The target is the penicillinase repressor from a Lachnospiraceae bacterium.

Target sequence: MCKKKKPLSKTEFEFMEFIWKHPTGIQSGEIFKHFSQARSTQSNILKNIVAKGFLTVQQKGLHFLYIPNITKEEYQKMFSEQRVGKLEKLILSFFQQKKLSEDEISRLQDFLEDLKNE

Starting minibinder: NRRARRIISAGLATLRRFRKVERGEEVEETEEAEENAEEFAEFLREILEEGPEPKSSEEFIEIMKERIRRLIAQ

Folding the sequences together gives this model.
């Protein structure tokens, strides 16, 4: 039975962005040096990502090696196809058809916020 | 103008959710989010049906802005 994968939280995504820079794997110590959270907090974050199916952990000698299961591009594609509601897919299609950048979307948001406050 | 206010509110909510999805962040599927997306999608569909196809993203954004301003003025 095909499992529905949960998306990464904001913090989990930040960890994966760093880990994706090392597609063949990265040792836990390198991850712990990069991020500021307590080591136990970082371990829990990594455990959650592994549980979500986006990382594999392997014991390599005395250390753990974390290997991404999919690329960043594959992850983002999975959620555009798997998670987004039907109507949100329509809006995504409109914006992709017109090639709106994130900066353009942000400016549109600013415009709408200005109108809301008027 | 009630429709203009609904489009503005729905558009903001939908764009915030859209940016989260683009980043790969968690979003909740709720009935409210779907209603907001439907309202905003209908507005976008009307723009594309009522006029010539926009030639660029800048033109599309300007058309959206003009349409919203026009609705407010009604």
């Amino acid at each position: 039975m095909c499992k529905k994968k949960k998306p990464l939280s904001k913090t989990e995504f930040e960890f994966m962005e760093f880990i994706w820079k090392h597609p063949t794997g990265i040792q836990s110590g390198e991850i712990f040096k990069h991020f500021s959270q307590a080591r136990s907090t970082q371990s829990n974050i990594l455990k959650n990502i592994v549980a979500k199916g986006f990382l594999t952990v392997q014991q390599k000698g005395l250390h753990f090696l974390y290997i991404p299961n999919i690329t960043k591009e594959e992850y983002q594609k999975m959620f555009s196809e798997q998670r987004v509601g039907k109507l949100e897919k329509l809006i995504l299609s409109f914006f992709q058809q017109k090639k709106l950048s994130e900066d353009e979307i942000s400016r549109l948001q600013d415009f709408l916020e200005d109108l809301k406050n008027e | 103008n009630r429709r203009a206010r609904r489009i503005i509110s729905a558009g903001l909510a939908t764009l915030r959710r859209f940016r989260k999805v683009e980043r790969g962040e968690e979003v909740e599927e709720t009935e409210e989010a779907e209603e907001n997306a439907e309202e905003f999608a209908e507005f976008l569909r009307e723009i594309l049906e009522e006029g010539p196809e926009p030639k660029s993203s800048e033109e599309f954004i300007e058309i959206m802005k003009e349409r919203i301003r026009r609705l407010i003025a009604q």

All structures and outcomes here are computed predictions, and none has been confirmed by experiment.

Trial 1 changes the binder's G to Y at position 11, F to Y at position 18 and E to W at position 26, and is predicted to be neutral. With or without these aromatics in helix 1 and the following loop, the model cannot place the binder reliably. The starting design stays.

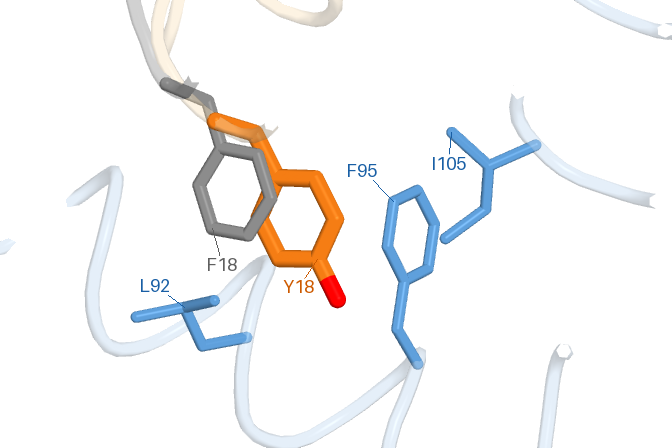
F to Y at position 18, with the old side chain gray, the new one orange and target L92, F95 and I105 blue. Only one of the repeated predictions is pictured each time, with dashes for its possible hydrogen bonds; the text goes by what most predictions agree on, which may be fewer bonds.

Trial 2 makes F to L at position 18 and E to R at position 35, and computed binding goes up. The binder now has a defined placement, with L18 in helix 1 against target E88, I91 and L92. R35 in helix 2 finds no consistent partner, so leucine's fit on this largely hydrophobic patch is the likelier cause, though neither substitution is tested alone. Both are kept.

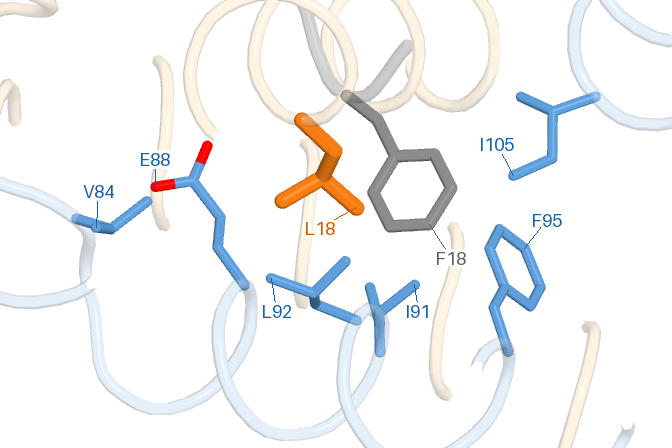
F to L at position 18, with target E88, I91, L92 and F95.

In trial 3, L to I at position 12 with F to L at position 60 scores far above the best design so far. In helix 1, I12 keeps target L112, E113 and K116 but leaves Q109. In helix 3, L60 stays on target F94 and trades L100 for K98, which also gains packing from binder E53 and a hydrogen bond from the P54 backbone. The smaller leucine may let that loop settle closer. A like-charge approach between binder R16 and target K116 disappears too. Both substitutions carry forward.

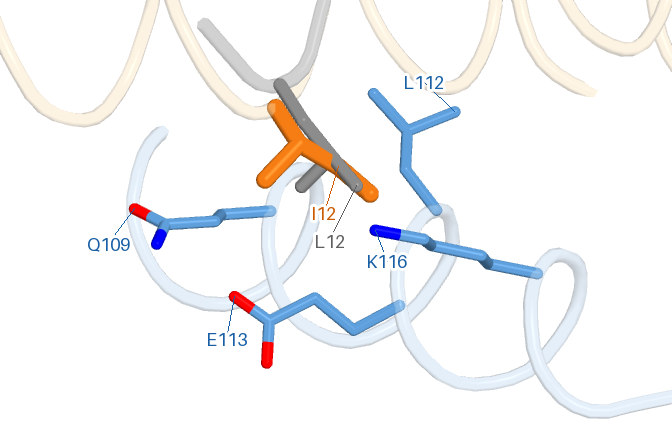
L to I at position 12, beside target Q109, L112, E113 and K116.

Trial 4 combines I to V at position 12, E to R at position 58 and L to W at position 60, and is predicted to be deleterious. The shorter V12 no longer reaches target K116. W60 still meets target F94 and K98, but binder E53 stops packing against that lysine. These losses seem to outweigh several new hydrophobic contacts and the removal of binder E58's negative charge from beside target E104.

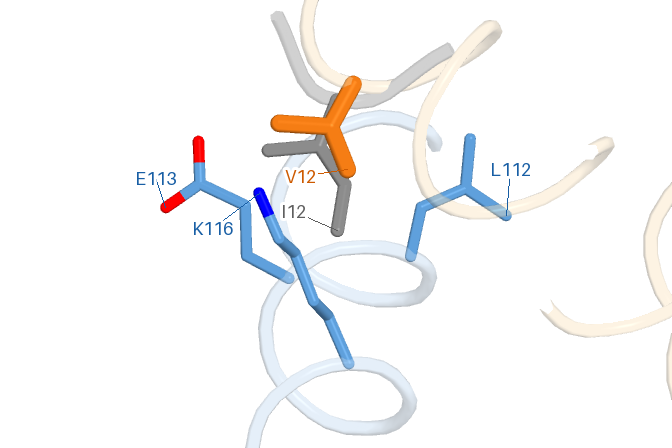
I to V at position 12, with target L112, E113 and K116.

Trial 5 brings E to V at position 22, E to R at position 58 and R to F at position 69, and computed binding drops sharply. Binder E22 in helix 1 had rested on target L92, and R69 in helix 3 on target F111. The variant has no dependable placement, so contacts cannot identify the culprit.

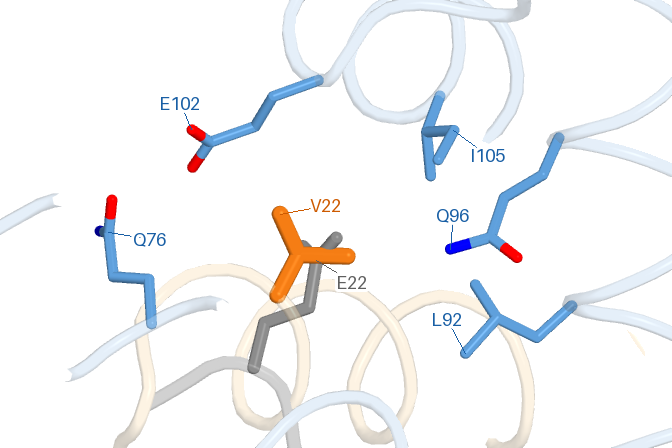
E to V at position 22, near target L92, E102 and I105.

In trial 6, R to H at position 19, E to L at position 38 and L to F at position 60 are predicted to destabilize the complex greatly. Binder R19 in helix 1 had a salt bridge to target E102, a hydrogen bond to Q109 and packing against I105 and S106. Histidine, shorter and mostly uncharged, holds none of these, which plausibly explains much of the loss. L38 in helix 2 stays on target L87, while F60 swaps target K98 for L100.

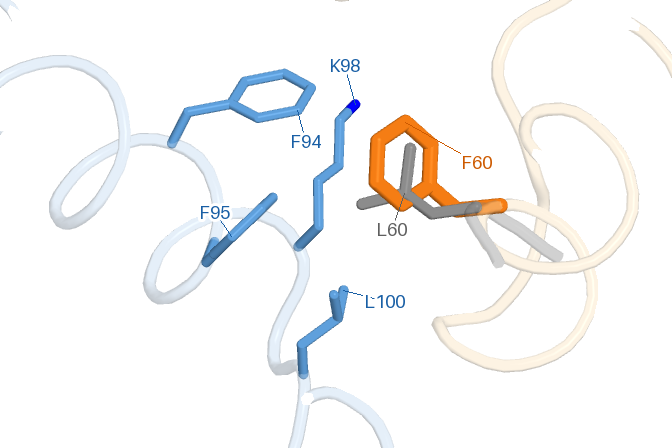
L to F at position 60, with target F94, K98 and L100 and the old binder overlaid on the new pose.

Trial 7 pairs I to E at position 8 with E to H at position 58 and scores far below the best design so far. Binder I8 in helix 1 had nestled against target L112, L115 and K116. A carboxylate probably suits those leucines poorly, though the variant's placement is too uncertain to check.

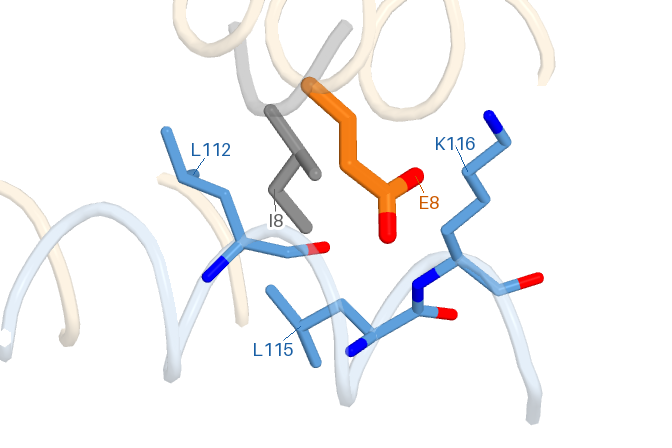
I to E at position 8, facing target L112, L115 and K116.

With I to Y at position 8 and R to H at position 19, trial 8 is predicted to be strongly deleterious. The model no longer settles on a binding mode. Tyrosine may be too bulky for the spot by target L112 and L115, but losing binder R19's polar contacts could be enough by itself.

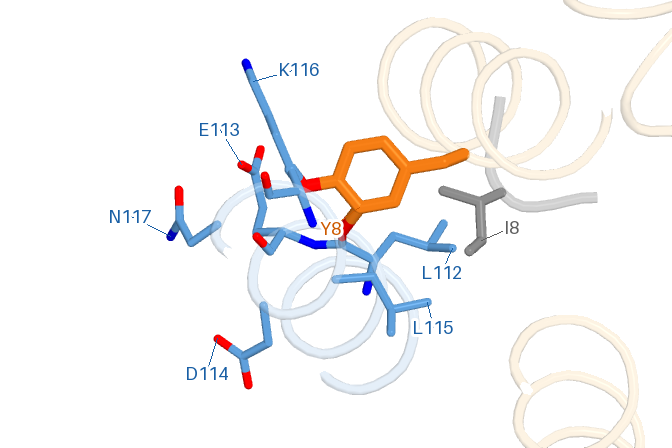
I to Y at position 8, alongside target L112, L115 and K116.

Trial 9 makes two loop substitutions, E to M at position 25 and E to K at position 53, and computed binding falls steeply. Binder E25 had only grazed target L8 and K10, whereas E53 formed a salt bridge with target K98. Turning that attraction into repulsion is the likelier reason the binder loses its defined placement.

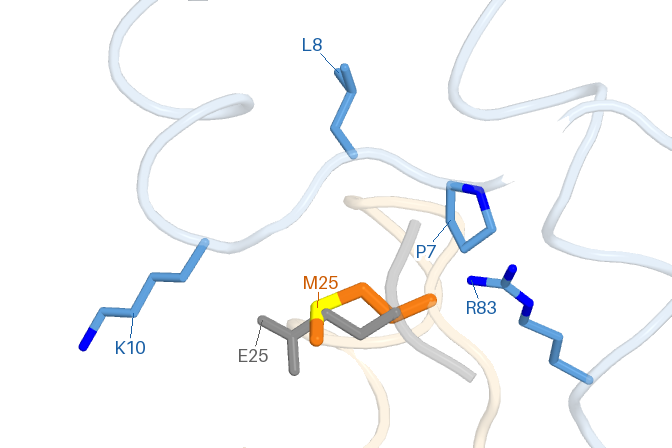
E to M at position 25, overlaid on the earlier pose near target P7, L8, K10 and R83.

Trial 10, R to E at position 17 plus E to V at position 22, scores far below the best design so far. The charge reversal in helix 1 removes a salt bridge to target E88, leaving E17 just brushing target L87 and I91. V22 meets target F95 instead of L92. Binder L15, L18 and R16 lose their respective interactions with target F95, E88 and E113, suggesting that the helix shifts.

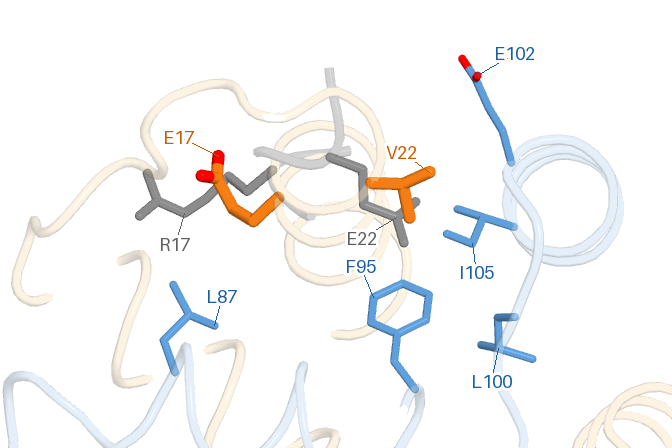
R to E at position 17 and E to V at position 22, with target L87, F95 and E102 and the old binder overlaid on the new pose.

In trial 11, A to D at position 33 and E to D at position 58 are predicted to destabilize the complex severely. No reliable pose remains. Binder A33 in helix 2 had been at the edge of target E88, so aspartate may add repulsion there, while D58 keeps a negative charge at the position nearest target E104.

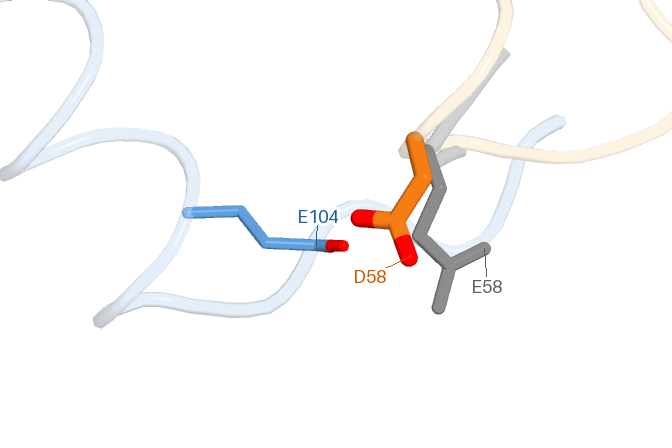
E to D at position 58, overlaid on the earlier pose beside target E104.

Trial 12 introduces R to Y at position 17 and S to M at position 57, and computed binding goes far down. Binder S57 in helix 3 had touched target L100 and hydrogen-bonded to E104. Methionine lacks the hydroxyl for that bond, and tyrosine cannot replace the salt bridge to target E88. Either could explain why the pose becomes uncertain.

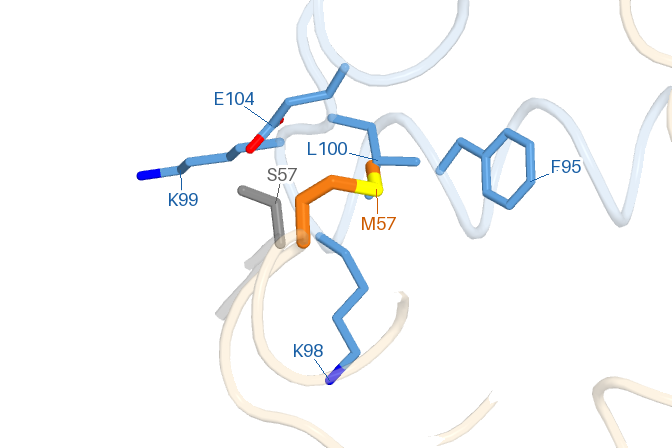
S to M at position 57, overlaid on the earlier pose with target K98, L100 and E104.

Trial 13 takes I to F at position 8, S to E at position 9 and S to Q at position 57, and is much less likely to bind, by the model. Binder S9 had only skimmed target K116, so crowding at the more engaged positions 8 and 57 seems likelier to matter. There is no trustworthy pose to confirm it.

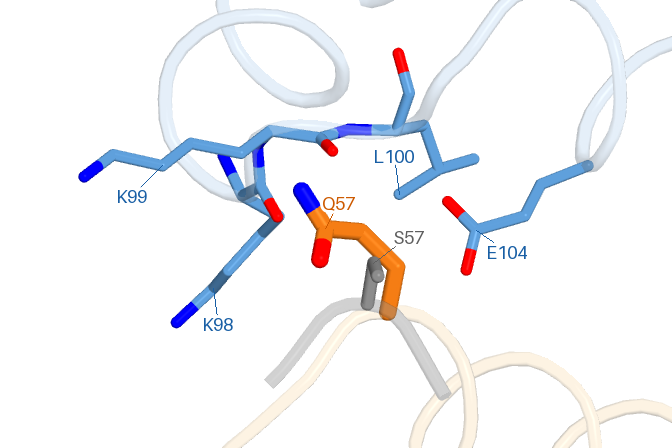
S to Q at position 57, overlaid on the earlier pose with target K98, K99, L100 and E104.

In trial 14, E to Q at position 22, R to A at position 23 and L to Y at position 60 score far below the best design so far. Q22 moves from target L92 to K99 and the L100 backbone, and position 23 stays marginal. Y60 leaves target K98 but hydrogen-bonds to Q96 and the F94 backbone. Binder R19 and V27 lose packing against target S106 and R83, respectively. With so much gained as well, the contacts do not readily explain the large drop.

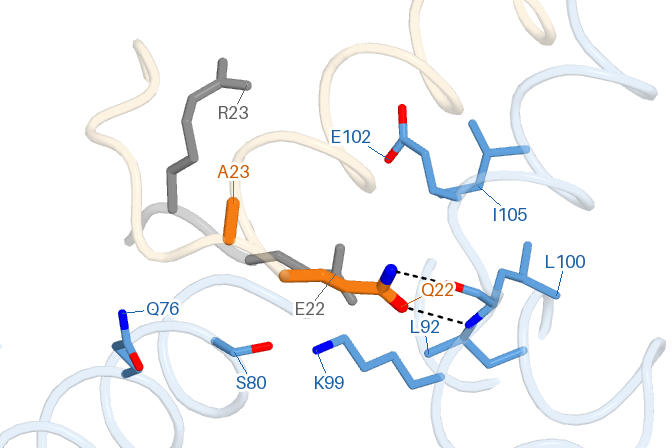
E to Q at position 22 and R to A at position 23, among target Q76, L92, K99 and L100.

Trial 15 makes E to M at position 22, E to P at position 26 and I to L at position 72, and is predicted to be beneficial. M22 keeps target L92 and adds E102 and I105. A long, uncharged side chain plausibly suits this partly hydrophobic, partly acidic spot better than glutamate does. In the loop, P26 rests on target F13 instead of P7 and R83, while L72 in helix 3 stays on target L115. Binder R5 gains a hydrogen bond to that leucine's backbone, and binder L18 picks up target F95 as F40 lets it go. All three substitutions are kept, and the credit cannot be divided.

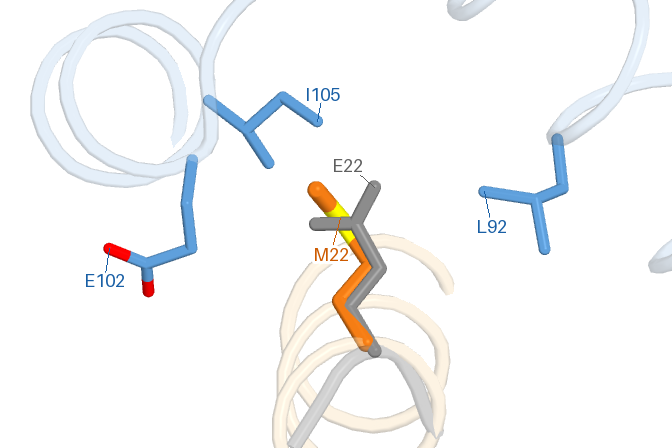
E to M at position 22, with target L92, E102 and I105 and the old binder overlaid on the new pose.

Trial 16 applies P to E at position 26 and L to F at position 60, and computed binding goes down. E26 exchanges target F13 for P7. Binder L60 had by now reached target F94, K98 and L100, but F60 misses K98, which also loses binder E53's packing and P54's hydrogen bond. This mirrors trial 3, although position 26 may contribute.

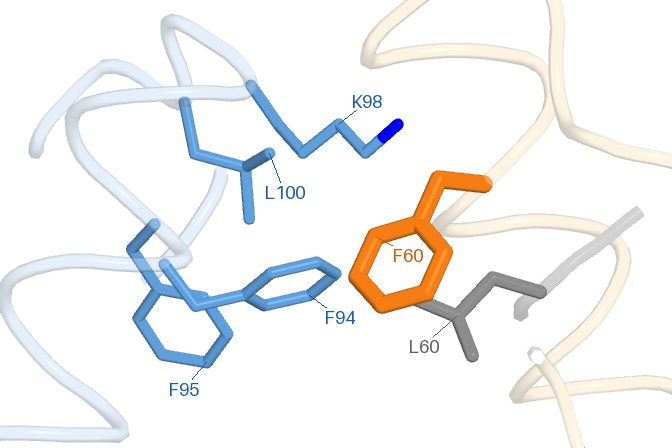
L to F at position 60, among target F94, F95, K98 and L100.

In trial 17, E to H at position 34 with K to I at position 65 is predicted to be neutral. Position 34 in helix 2 remains on the fringe near target L87. I65 in helix 3 lies against target F111 as lysine did, suggesting that this contact needs no charge. Neither substitution is kept.

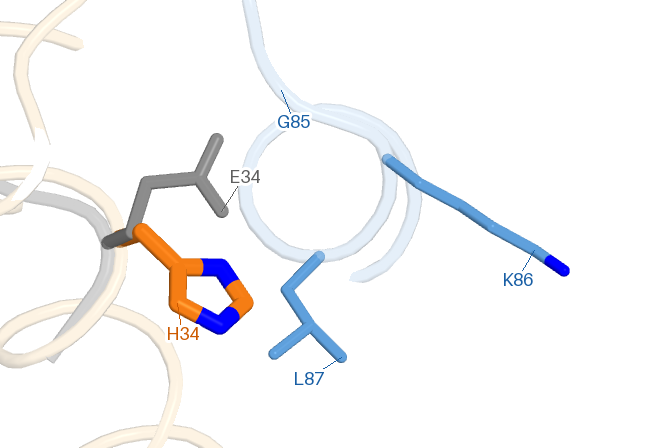
E to H at position 34, near target G85, K86 and L87.

Trial 18 changes F to H at position 40 and S to Y at position 56, and is predicted to be highly deleterious. Binder F40 in helix 2 had leaned on target I91, while loop residue S56 hardly reached target K98. Polar histidine may weaken the hydrophobic contact, or tyrosine may crowd the loop, but the model offers no firm pose to judge by.

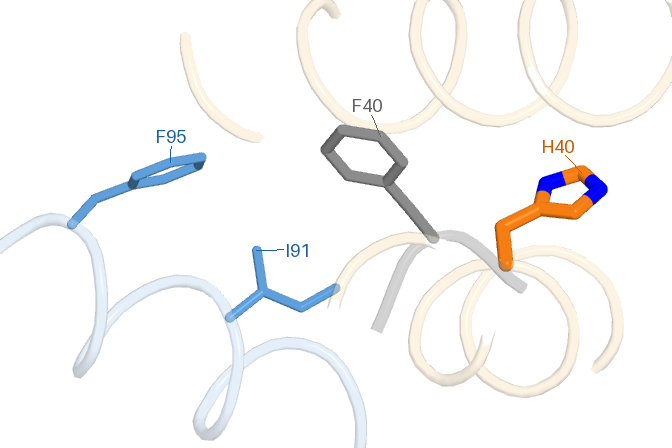
F to H at position 40, with target I91 and F95.

Trial 19, I to V at position 12 with L to F at position 60, scores below the best design so far. V12 again falls short of target K116, and both F60 and binder E53 lack the packing against target K98. Binder L18 also leaves target F95, and binder F40 leaves target I91. Side-chain size appears to matter even in these conservative substitutions.

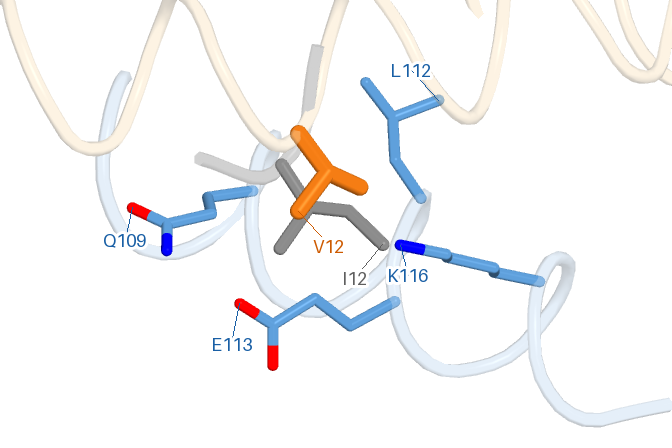
I to V at position 12, beside target Q109, L112, E113 and K116.

The best design overall comes from trial 15 and scores far above the start, with a confidently predicted interface. It differs from the start in carrying I12, L18, M22, P26, R35, L60 and L72.

Final sequence: NRRARRIISAGIATLRRLRKVMRGEPVEETEEAERNAEEFAEFLREILEEGPEPKSSEELIEIMKERIRRLLAQ

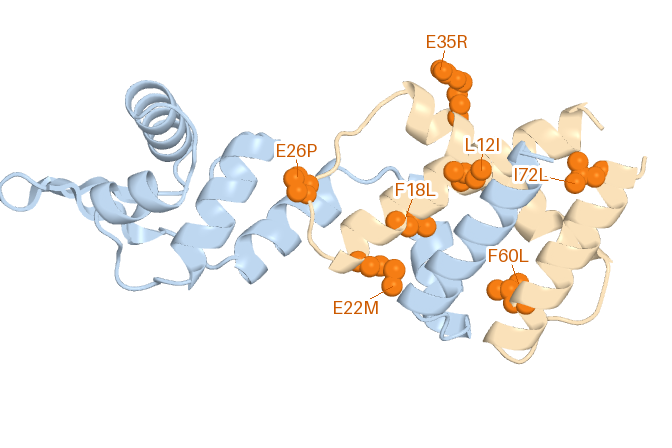
The whole final complex, with the target pale blue, the binder pale orange and side chains that differ from the start as orange spheres.

For this target, the predictions favor medium-sized nonpolar side chains along binder helix 1. I8 and I12 cover the region around target L112 and K116, while L15, L18 and M22 cover target I91, L92, F95 and I105. Binder F40 and L44 extend that surface, and helix 3 lies along target L108, F111 and L115. At binder position 60, leucine is favored, apparently because it meets target F94 while leaving room around K98.

Around this core, the model prefers complementary polar groups: binder R16, R17 and R19 opposite target E113, E88 and E102, binder E53 opposite target K98, and the small hydroxyl of binder S57 for target E104. Every trial changes several residues, so each preference is an inference. With that caveat, the predictions argue against aromatics at binder positions 8 and 60, an acid at 8, valine at 12 or 22, larger side chains at 57, and giving up the charges at 17, 19 and 53.